The site on this target poses a mixed chemical problem: greasy patches that want to be covered by nonpolar side chains lie close to acidic and amide groups that want charged or hydrogen-bonding partners. A binder has to serve both without letting one kind of contact crowd out the other. The target was ArsD, the arsenical resistance operon transcriptional repressor from Bacillus, and the binder was a 77-residue helical miniprotein. Nothing was measured at the bench: the structures and the effects of mutations described here are all output of a structure prediction model.

Target, ArsD: MKKLEVFDPAMCCPTGVCGPSVDPELTRIASALFLIEGKGFTVKRYNLASEPDVFIDNAKISQLLNEKGPSVLPIVLFNDEVVKEAAYPANDELAEWFEMDSSELSIKKSTNKLL

Starting binder: DDDESFDFLEAVEDLRQFVKRNAGGNPKAQLLLRIFVSIMEEWFAENGGGNDREAREFFRRFYRRYFEHLRRLARRQ

Computed backbone of the complex, before any changes:
Amino acid sequence: MKKLEVFDPAMCCPTGVCGPSVDPELTRIASALFLIEGKGFTVKRYNLASEPDVFIDNAKISQLLNEKGPSVLPIVLFNDEVVKEAAYPANDELAEWFEMDSSELSIKKSTNKLL
Amino acid sequence: DDDESFDFLEAVEDLRQFVKRNAGGNPKAQLLLRIFVSIMEEWFAENGGGNDREAREFFRRFYRRYFEHLRRLARRQ
Repeated sequence: MKKLEVFDPAMCCPTGVCGPSVDPELTRIASALFLIEGKGFTVKRYNLASEPDVFIDNAKISQLLNEKGPSVLPIVLFNDEVVKEAAYPANDELAEWFEMDSSELSIKKSTNKLL
Repeated sequence: DDDESFDFLEAVEDLRQFVKRNAGGNPKAQLLLRIFVSIMEEWFAENGGGNDREAREFFRRFYRRYFEHLRRLARRQ
């Protein structure tokens, strides 16, 4: 089935709160991944500082880290293939891979309309 | 003059000696060592070279975690 794995850099705050500021890009990707997982797809996130063995034991990830260093992160695998390096995928890219509309990957502020 | 910045250098050197002694031919252990040094150097640069007590405590926890990973890799040899 469709599986997305995100390998985060060590200095990434997965909550988006490492200090007084919030990173909007980290918030965007966290929201999009939450919605994809809510559709029943497999989404996994790993952080280099917390889970280094996951990075070292994956042949594709460890090879990229060995060749390019930690600056190659984030790395995104879709169905075990590298689809993104050194950036998080845009909602348009995620929508394409999961065959969704990109509007489904943003948290909407509007409630259900009764027409 | 025996300040906190030397703890970083000693920690890295201890890890290098451990890897050399116990896992020198293990590519995963060598990669983990390079990654660990890179993370510590980046953190030191962002946190005033380790002069802050909270940063030193974080580095000690981080060091301990990575050292356990290196020890596990060494046992696989």

The greasy part of the target site was formed by A10, M11, L48 and A49 in loops and by P52, I56, L65 and P70 in helices. Its polar part included the acids D53 and D57, along with S50, S62 and N66. The binder addressed this surface with its second and third helices. For the starting binder, however, the model gave no placement firm enough to say which side chain met which target residue. This starting binder was the first working design, and each candidate was compared with the working design of the moment.

The first candidate, K28A/E42M, changed two charged residues on binder helix 2, a lysine and a glutamate. With no dependable placement, neither could be assigned a target contact beforehand. Binding to the target under K28A/E42M was predicted to be impaired, and the working design stayed as it was. The new alanine and methionine could not be placed reliably either. The pair removed one positive and one negative charge, and the loss of the lysine near an acidic site may have hurt, but the two effects cannot be separated.

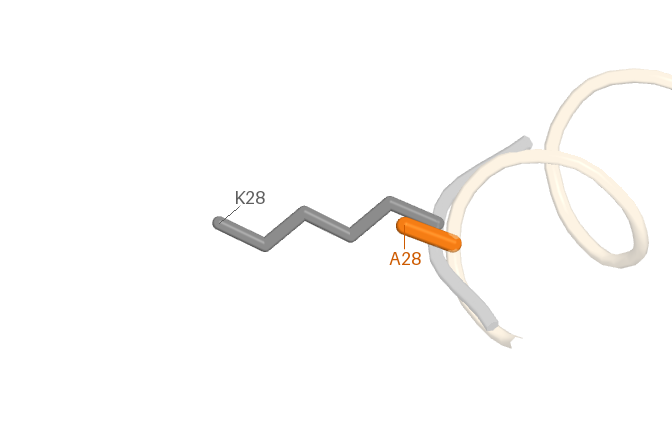
K28A, with the old binder laid onto the new pose: the old side chain is gray and the new one orange, and no target residue, which would be blue, is close enough to be drawn. Here and below, any dashes link polar atoms that lie close in one sampled model; the discussion ignores those that don't recur across predictions.

The next candidate carried L31Y, which replaced a leucine on binder helix 2 with a larger aromatic residue bearing a hydroxyl group. The contacts of L31 were still undefined. The predicted interface for L31Y was likely worse than that of the working design, so the leucine was kept. Y31 had no reliable placement, and the contacts therefore offered no explanation; the added bulk is one possible cause.

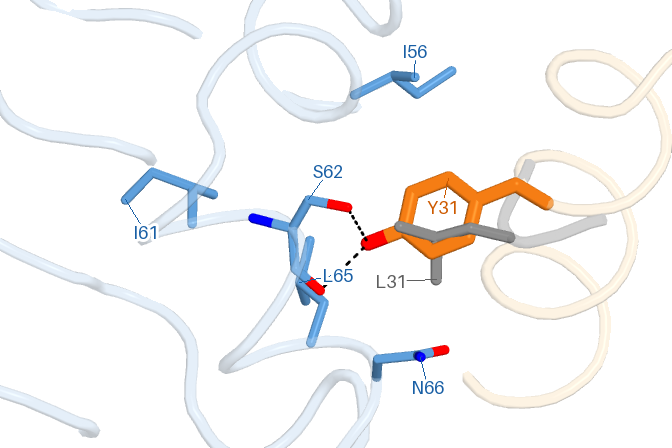
L31Y, drawn with target residues I56, S62, L65 and N66 among those nearby.

K28F returned to the lysine on helix 2 and exchanged it, this time alone, for a phenylalanine. The lysine's partners were still unknown. Applied to this binder, K28F was predicted to be detrimental to binding the target, and K28 remained. F28 could not be placed with confidence. The mutation traded a positive charge for a neutral ring, which may suit a site containing two acids less well.

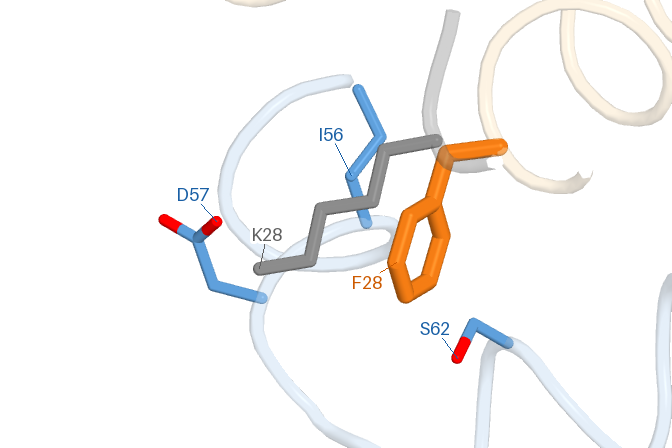
K28F, drawn with target residues I56, D57 and S62.

I35V shortened a branched nonpolar side chain on helix 2 by one carbon. No contact could be assigned to I35 beforehand. The I35V candidate was predicted to bind the target about as well as the working design, and it was not carried forward. V35 also lacked a trustworthy placement. The similarity of the two side chains, both nonpolar and branched, probably accounts for the small effect.

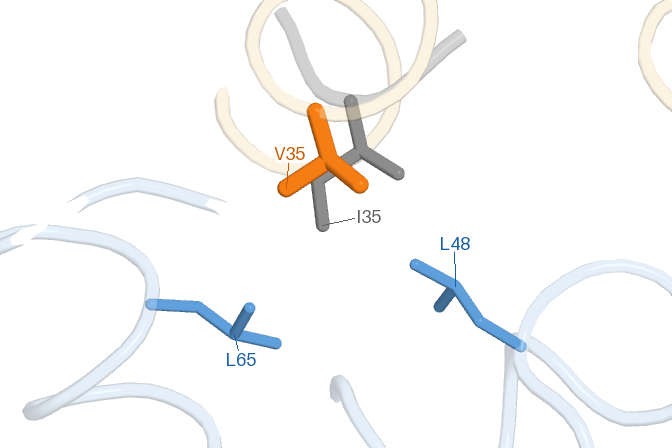
I35V, drawn with target residues L48 and L65.

E42D kept the negative charge at position 42 of helix 2 but on a shorter side chain. The glutamate had no assigned partner. Binding to the target under E42D was predicted to be preserved, and the working design did not change. D42 made no lasting contact with the target, which is consistent with a neutral result.

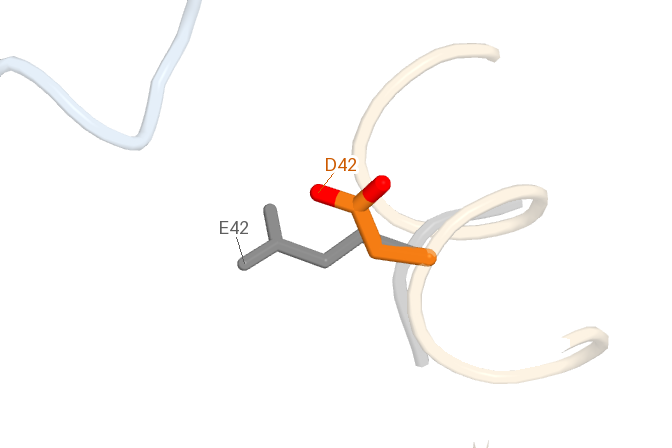
E42D, with the old binder laid onto the new pose; no target residue is close enough to be drawn.

H69Y moved to binder helix 3, replacing a histidine with a tyrosine. What the histidine touched could not be determined. The predicted interface for H69Y was likely better than that of the working design, and the mutation was carried forward. Y69 lay against D53 and I56 of the target and formed a hydrogen bond with D57. A side chain that combines an aromatic ring with a hydroxyl group can meet a nonpolar residue and an acid together, which may explain the gain over histidine.

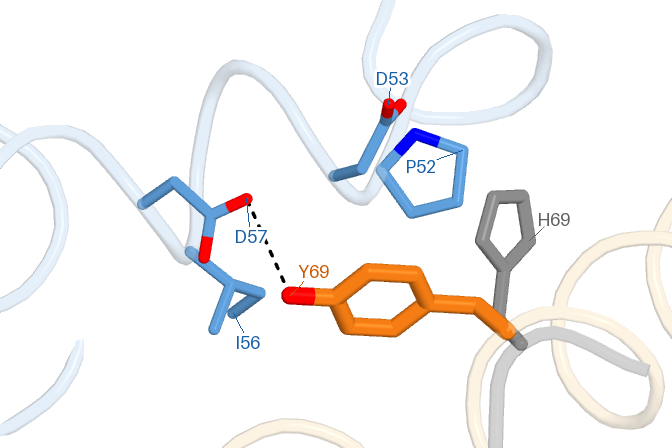
H69Y, drawn with target residues P52, D53, I56 and D57.

With Y69 in the working design, the interface was defined well enough for contacts to be named. R34Y replaced an arginine on helix 2 whose side chain hydrogen-bonded to N66 of the target, at both its backbone and its side chain. Applied to this binder, R34Y was predicted to be detrimental to binding the target, and R34 was retained. Y34 had no dependable placement. The likely cost was the arginine's hydrogen bonding to N66, which the tyrosine was not seen to replace.

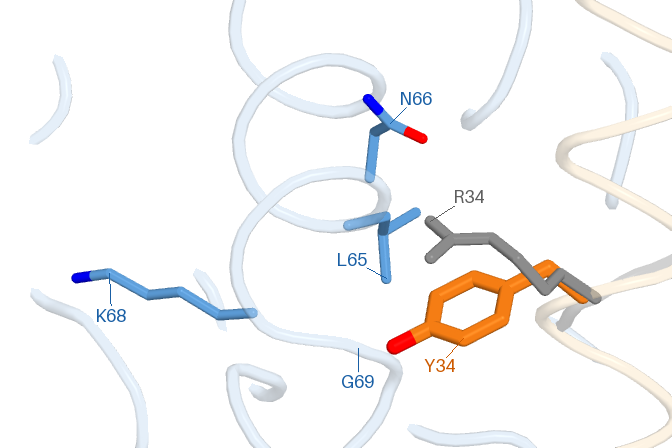
R34Y, drawn with target residues L65, N66, K68 and G69.

R34H/S38I combined two changes on helix 2. R34 held the hydrogen bonds to N66 just described, while S38 rested against P70 of the target. The double mutant was predicted to bind the target less well than the working design and was set aside. Neither H34 nor I38 was placed reliably. Loss of the arginine's hydrogen bonds could again be responsible, but the contribution of S38I is unknown.

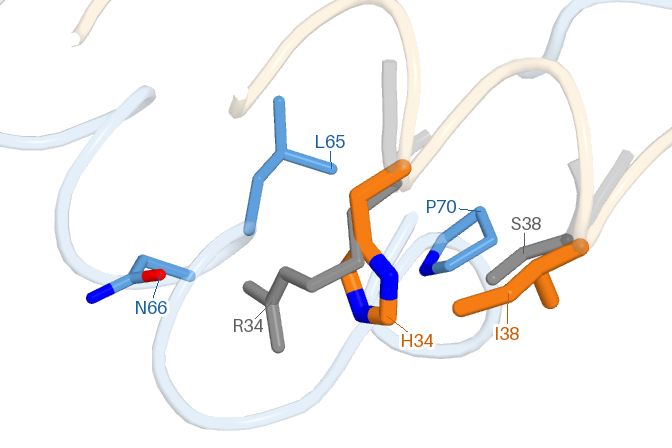
R34H/S38I, drawn with target residues L65, N66 and P70.

W43I/Y69M changed one aromatic residue on each helix. W43, on helix 2, sat against M11 of the target; Y69, on helix 3, touched D53 and I56 and hydrogen-bonded to D57. Binding to the target under W43I/Y69M was predicted to be impaired, and both aromatic residues stayed. The replacements had no confident placement. Methionine cannot reproduce the hydrogen bond to D57, but the pair does not show which change mattered.

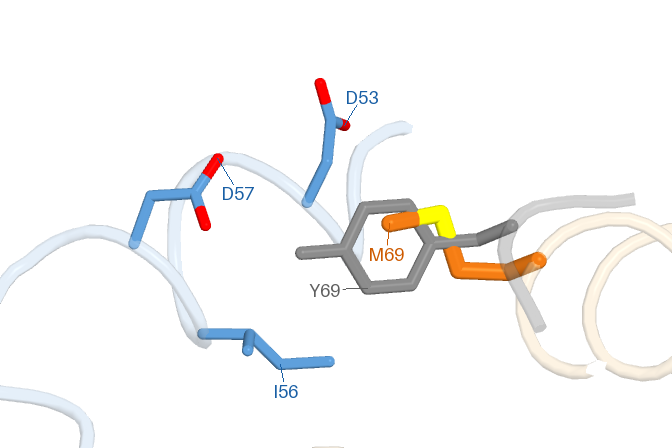
Y69M, drawn with target residues D53, I56 and D57.

L31Q put a polar amide at a helix 2 position where the leucine had been in contact with I56, S62, L65 and N66. The predicted interface for L31Q was likely worse than that of the working design, which kept L31. No reliable placement was obtained for Q31. A polar side chain is probably a poor substitute for leucine beside I56 and L65.

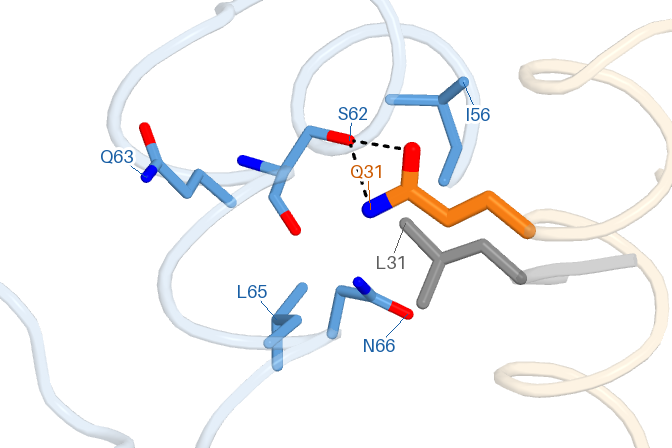
L31Q, drawn with target residues I56, S62, Q63, L65 and N66.

R65K exchanged one positively charged residue for another on helix 3. R65 lay against S50 of the target. Applied to this binder, R65K was predicted to be neutral for binding the target, and the arginine was kept. K65 maintained the contact with S50. Elsewhere, binder residue Y66 gained a hydrogen bond to the backbone of L48 and R72 gained a salt bridge with D53, while F58 lost its contact with M11. The retained charge and the retained contact fit the neutral outcome.

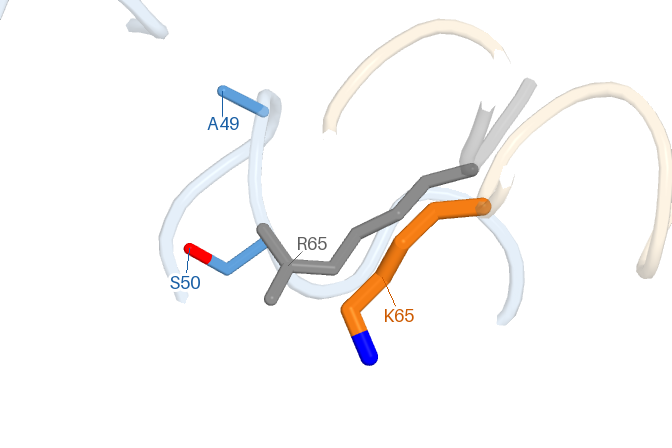
R65K, drawn with target residues A49 and S50.

I39K introduced a charged side chain on helix 2 in place of an isoleucine that was nestled against A10, L48 and P70. The I39K candidate was predicted to bind the target far less well, and I39 stayed. K39 could not be placed with confidence. Putting a positive charge among three nonpolar target residues is the probable reason for so large a loss.

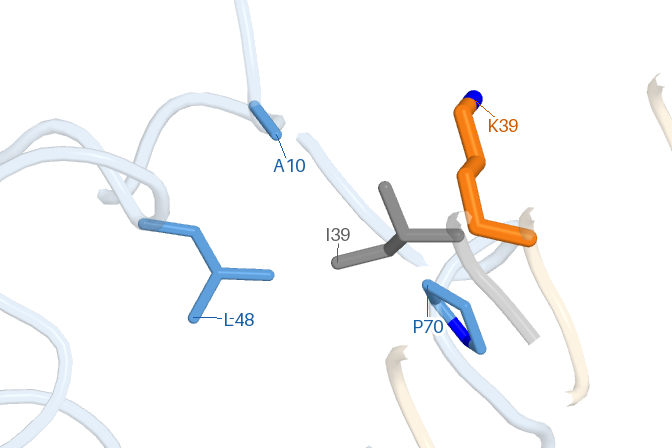
I39K, drawn with target residues A10, L48 and P70.

K28M/Y69K altered two residues that both met D57 of the target. K28, on helix 2, touched I56 and formed a salt bridge with D57; Y69, on helix 3, made its contacts with D53 and I56 and its hydrogen bond to D57. Binding to the target under K28M/Y69K was predicted to be severely impaired, and neither mutation was kept. M28 and K69 both lacked a firm placement. Loss of the salt bridge from K28 may have contributed, though its share cannot be separated from that of Y69K.

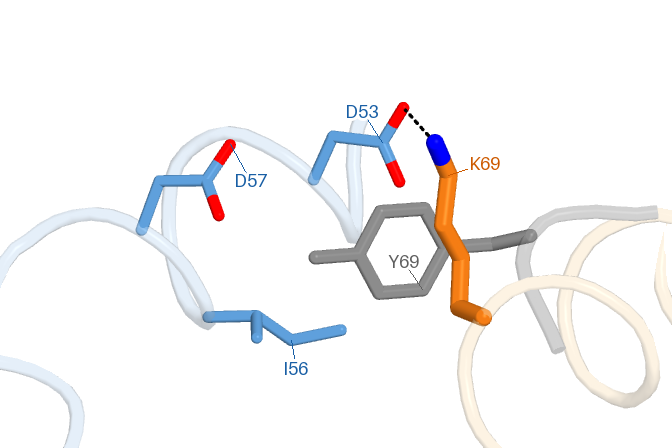
Y69K, drawn with target residues D53, I56 and D57.

Y69A cut the tyrosine on helix 3 back to a single methyl group. Y69 was the residue in contact with D53 and I56 and hydrogen-bonded to D57. The predicted interface for Y69A was likely far better than that of the working design, and A69 was carried forward. The alanine itself only grazed P52 and D53. Nearby, Y66 gained a hydrogen bond to the backbone of L48, and R72 a salt bridge with D53. The smaller residue may have left its neighbors more room; the two gains alone are a doubtful explanation, since R65K showed both without an improvement.

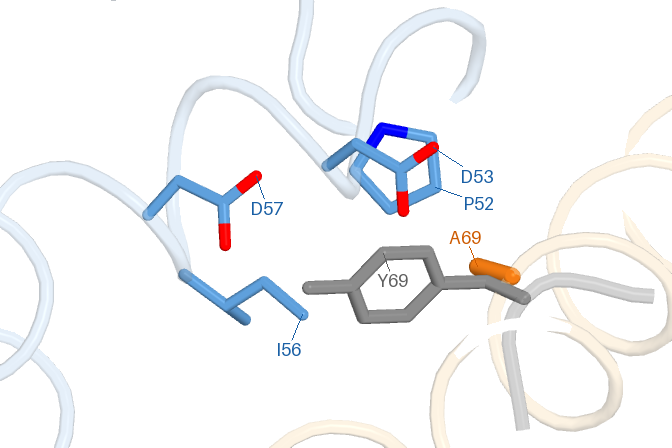
Y69A, drawn with target residues P52, D53, I56 and D57.

G24P/R65A paired a loop mutation with one on helix 3. G24 had no steady contact with the target, while R65 lay against S50 and P52. Applied to this binder, G24P/R65A was predicted to be beneficial for binding the target, and both mutations entered the working design. P24 still made no steady contact, A65 kept those with S50 and P52, and E42 came to rest against M11. Proline is more rigid than glycine and may have steadied the loop, but the pair does not reveal which mutation helped.

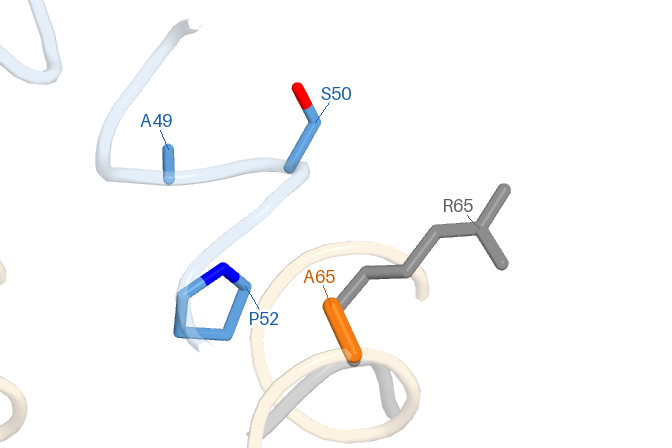
R65A, drawn with target residues A49, S50 and P52.

W43T/F59M replaced two aromatic residues. W43, on helix 2, touched M11 of the target; F59, on helix 3, had no steady target contact. The double mutant was predicted to bind the target better than the working design, and both mutations were carried forward. T43 retained only a faint contact with M11, and M59 made none. I39 gained contact with P70, while I35 lost L65 and A65 lost S50. These changes do not clearly account for the improvement, nor can it be assigned to either mutation.

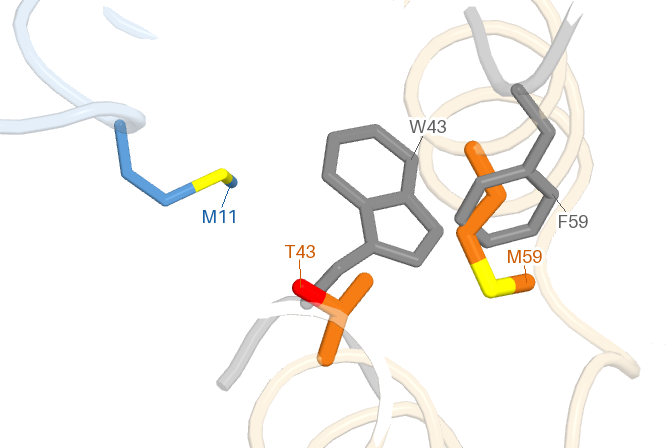
W43T/F59M, drawn with target residue M11.

A69Y restored a tyrosine on helix 3 in the updated binder, where A69 had been resting against P52. Binding to the target under A69Y was predicted to be severely impaired, and the alanine was retained. Y69 again touched D53 and I56 and hydrogen-bonded to D57, and I35 regained L65. In exchange, L31 lost L65, Y66 lost A49 and L73 lost I56. The bulk of the tyrosine probably disturbed neighboring contacts worth more than its own.

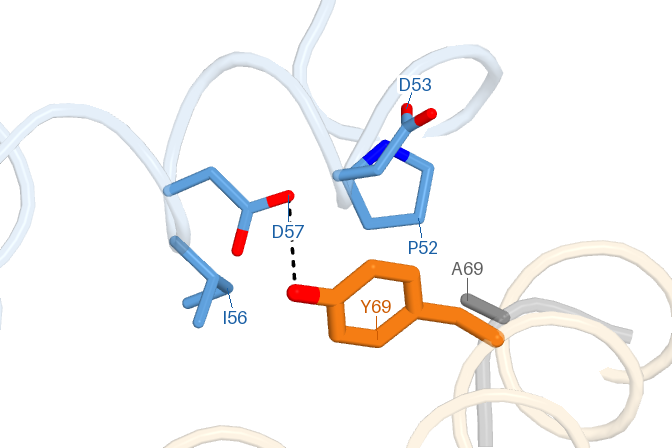
A69Y, drawn with target residues P52, D53, I56 and D57.

F58M replaced an aromatic residue on helix 3 that covered A10, M11 and A49 with a flexible nonpolar one. The predicted interface for F58M was likely worse than that of the working design, and F58 stayed. M58 made no steady contact with the target. I39 gained A49, and A65 gained S50 and P52, but L31 lost I56 and I39 lost P70. The broad aromatic ring was probably better suited to covering this loop patch.

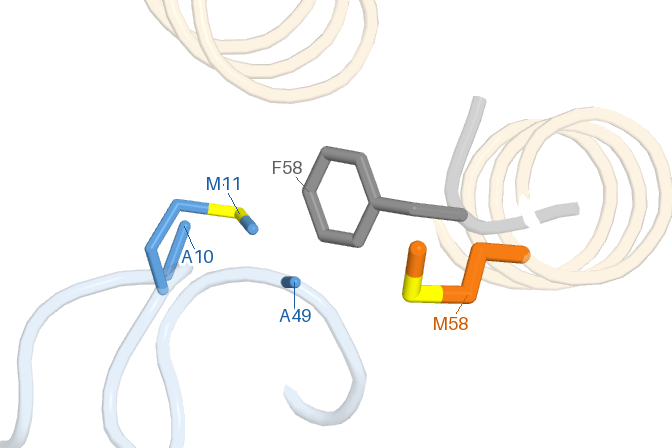
F58M, drawn with target residues A10, M11 and A49.

S38L/R53L added two leucines. S38, on helix 2, met P70 only lightly, and R53, on helix 3, had no steady target contact. Applied to this binder, S38L/R53L was predicted to be neutral for binding the target, and the working design was left unchanged. L38 made a fuller contact with P70 and L53 made none, while L31 lost I56. The gain at P70 may have been offset by that loss.

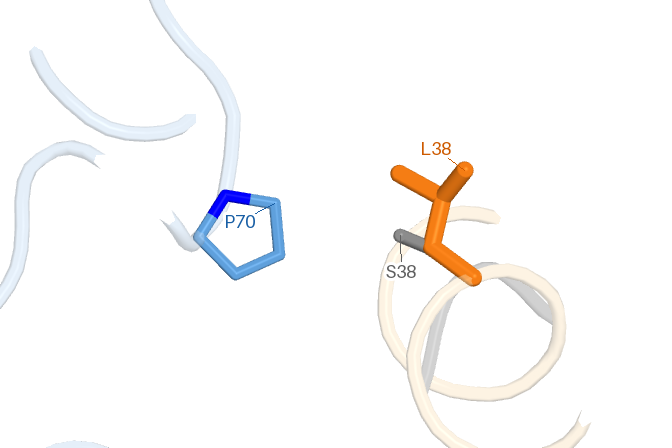
S38L/R53L, drawn with target residue P70.

The best design overall was therefore the working design that carried G24P, W43T, F59M, R65A and H69A relative to the starting binder. Its interface was predicted with confidence and was likely far better than that of the start.

Final binder: DDDESFDFLEAVEDLRQFVKRNAPGNPKAQLLLRIFVSIMEETFAENGGGNDREAREFMRRFYRAYFEALRRLARRQ

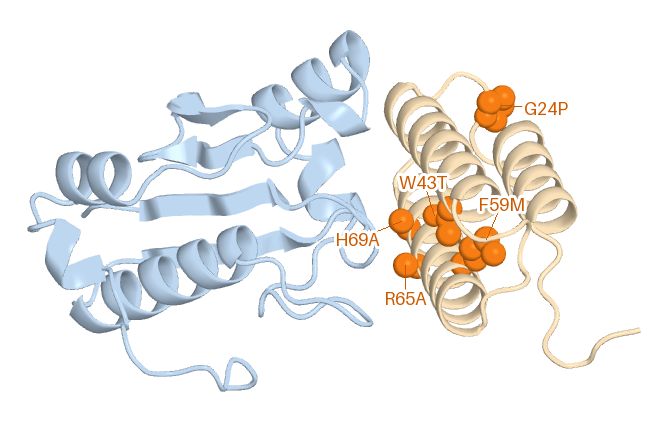
The whole final complex, with the target in pale blue, the binder in pale orange and the side chains that differ from the start as orange spheres.

Taken together, the predictions favor a binder that covers the target's greasy patches with well-fitted nonpolar side chains and places positive charge at the acids. At position 31 they favor leucine, against I56 and L65; both tyrosine and glutamine were predicted to be worse. Position 39 calls for a nonpolar residue such as isoleucine near A10 and P70, and a lysine there should be avoided. Position 58 favors phenylalanine over methionine against A10, M11 and A49.

Position 28 favors lysine, which reaches both I56 and D57; every replacement tried was predicted to be worse, although only phenylalanine was tested alone. Position 34 favors arginine for its hydrogen bonding to N66, with tyrosine the clean comparison. Y66, R72 and R76 supply further polar contacts, to the L48 backbone, D53 and D57 respectively, but they were never varied, so their importance is inferred from the modelled contacts alone.

Position 69 favors a small residue. Tyrosine was predicted to improve on histidine, yet alanine was far better than tyrosine whether the change was made forward or in reverse, so a side chain's own contacts are a poor guide if it crowds its neighbors. Position 65 appears not to need a long charged side chain, although alanine was tested there only together with G24P. The separate contributions of G24P, W43T and F59M remain open.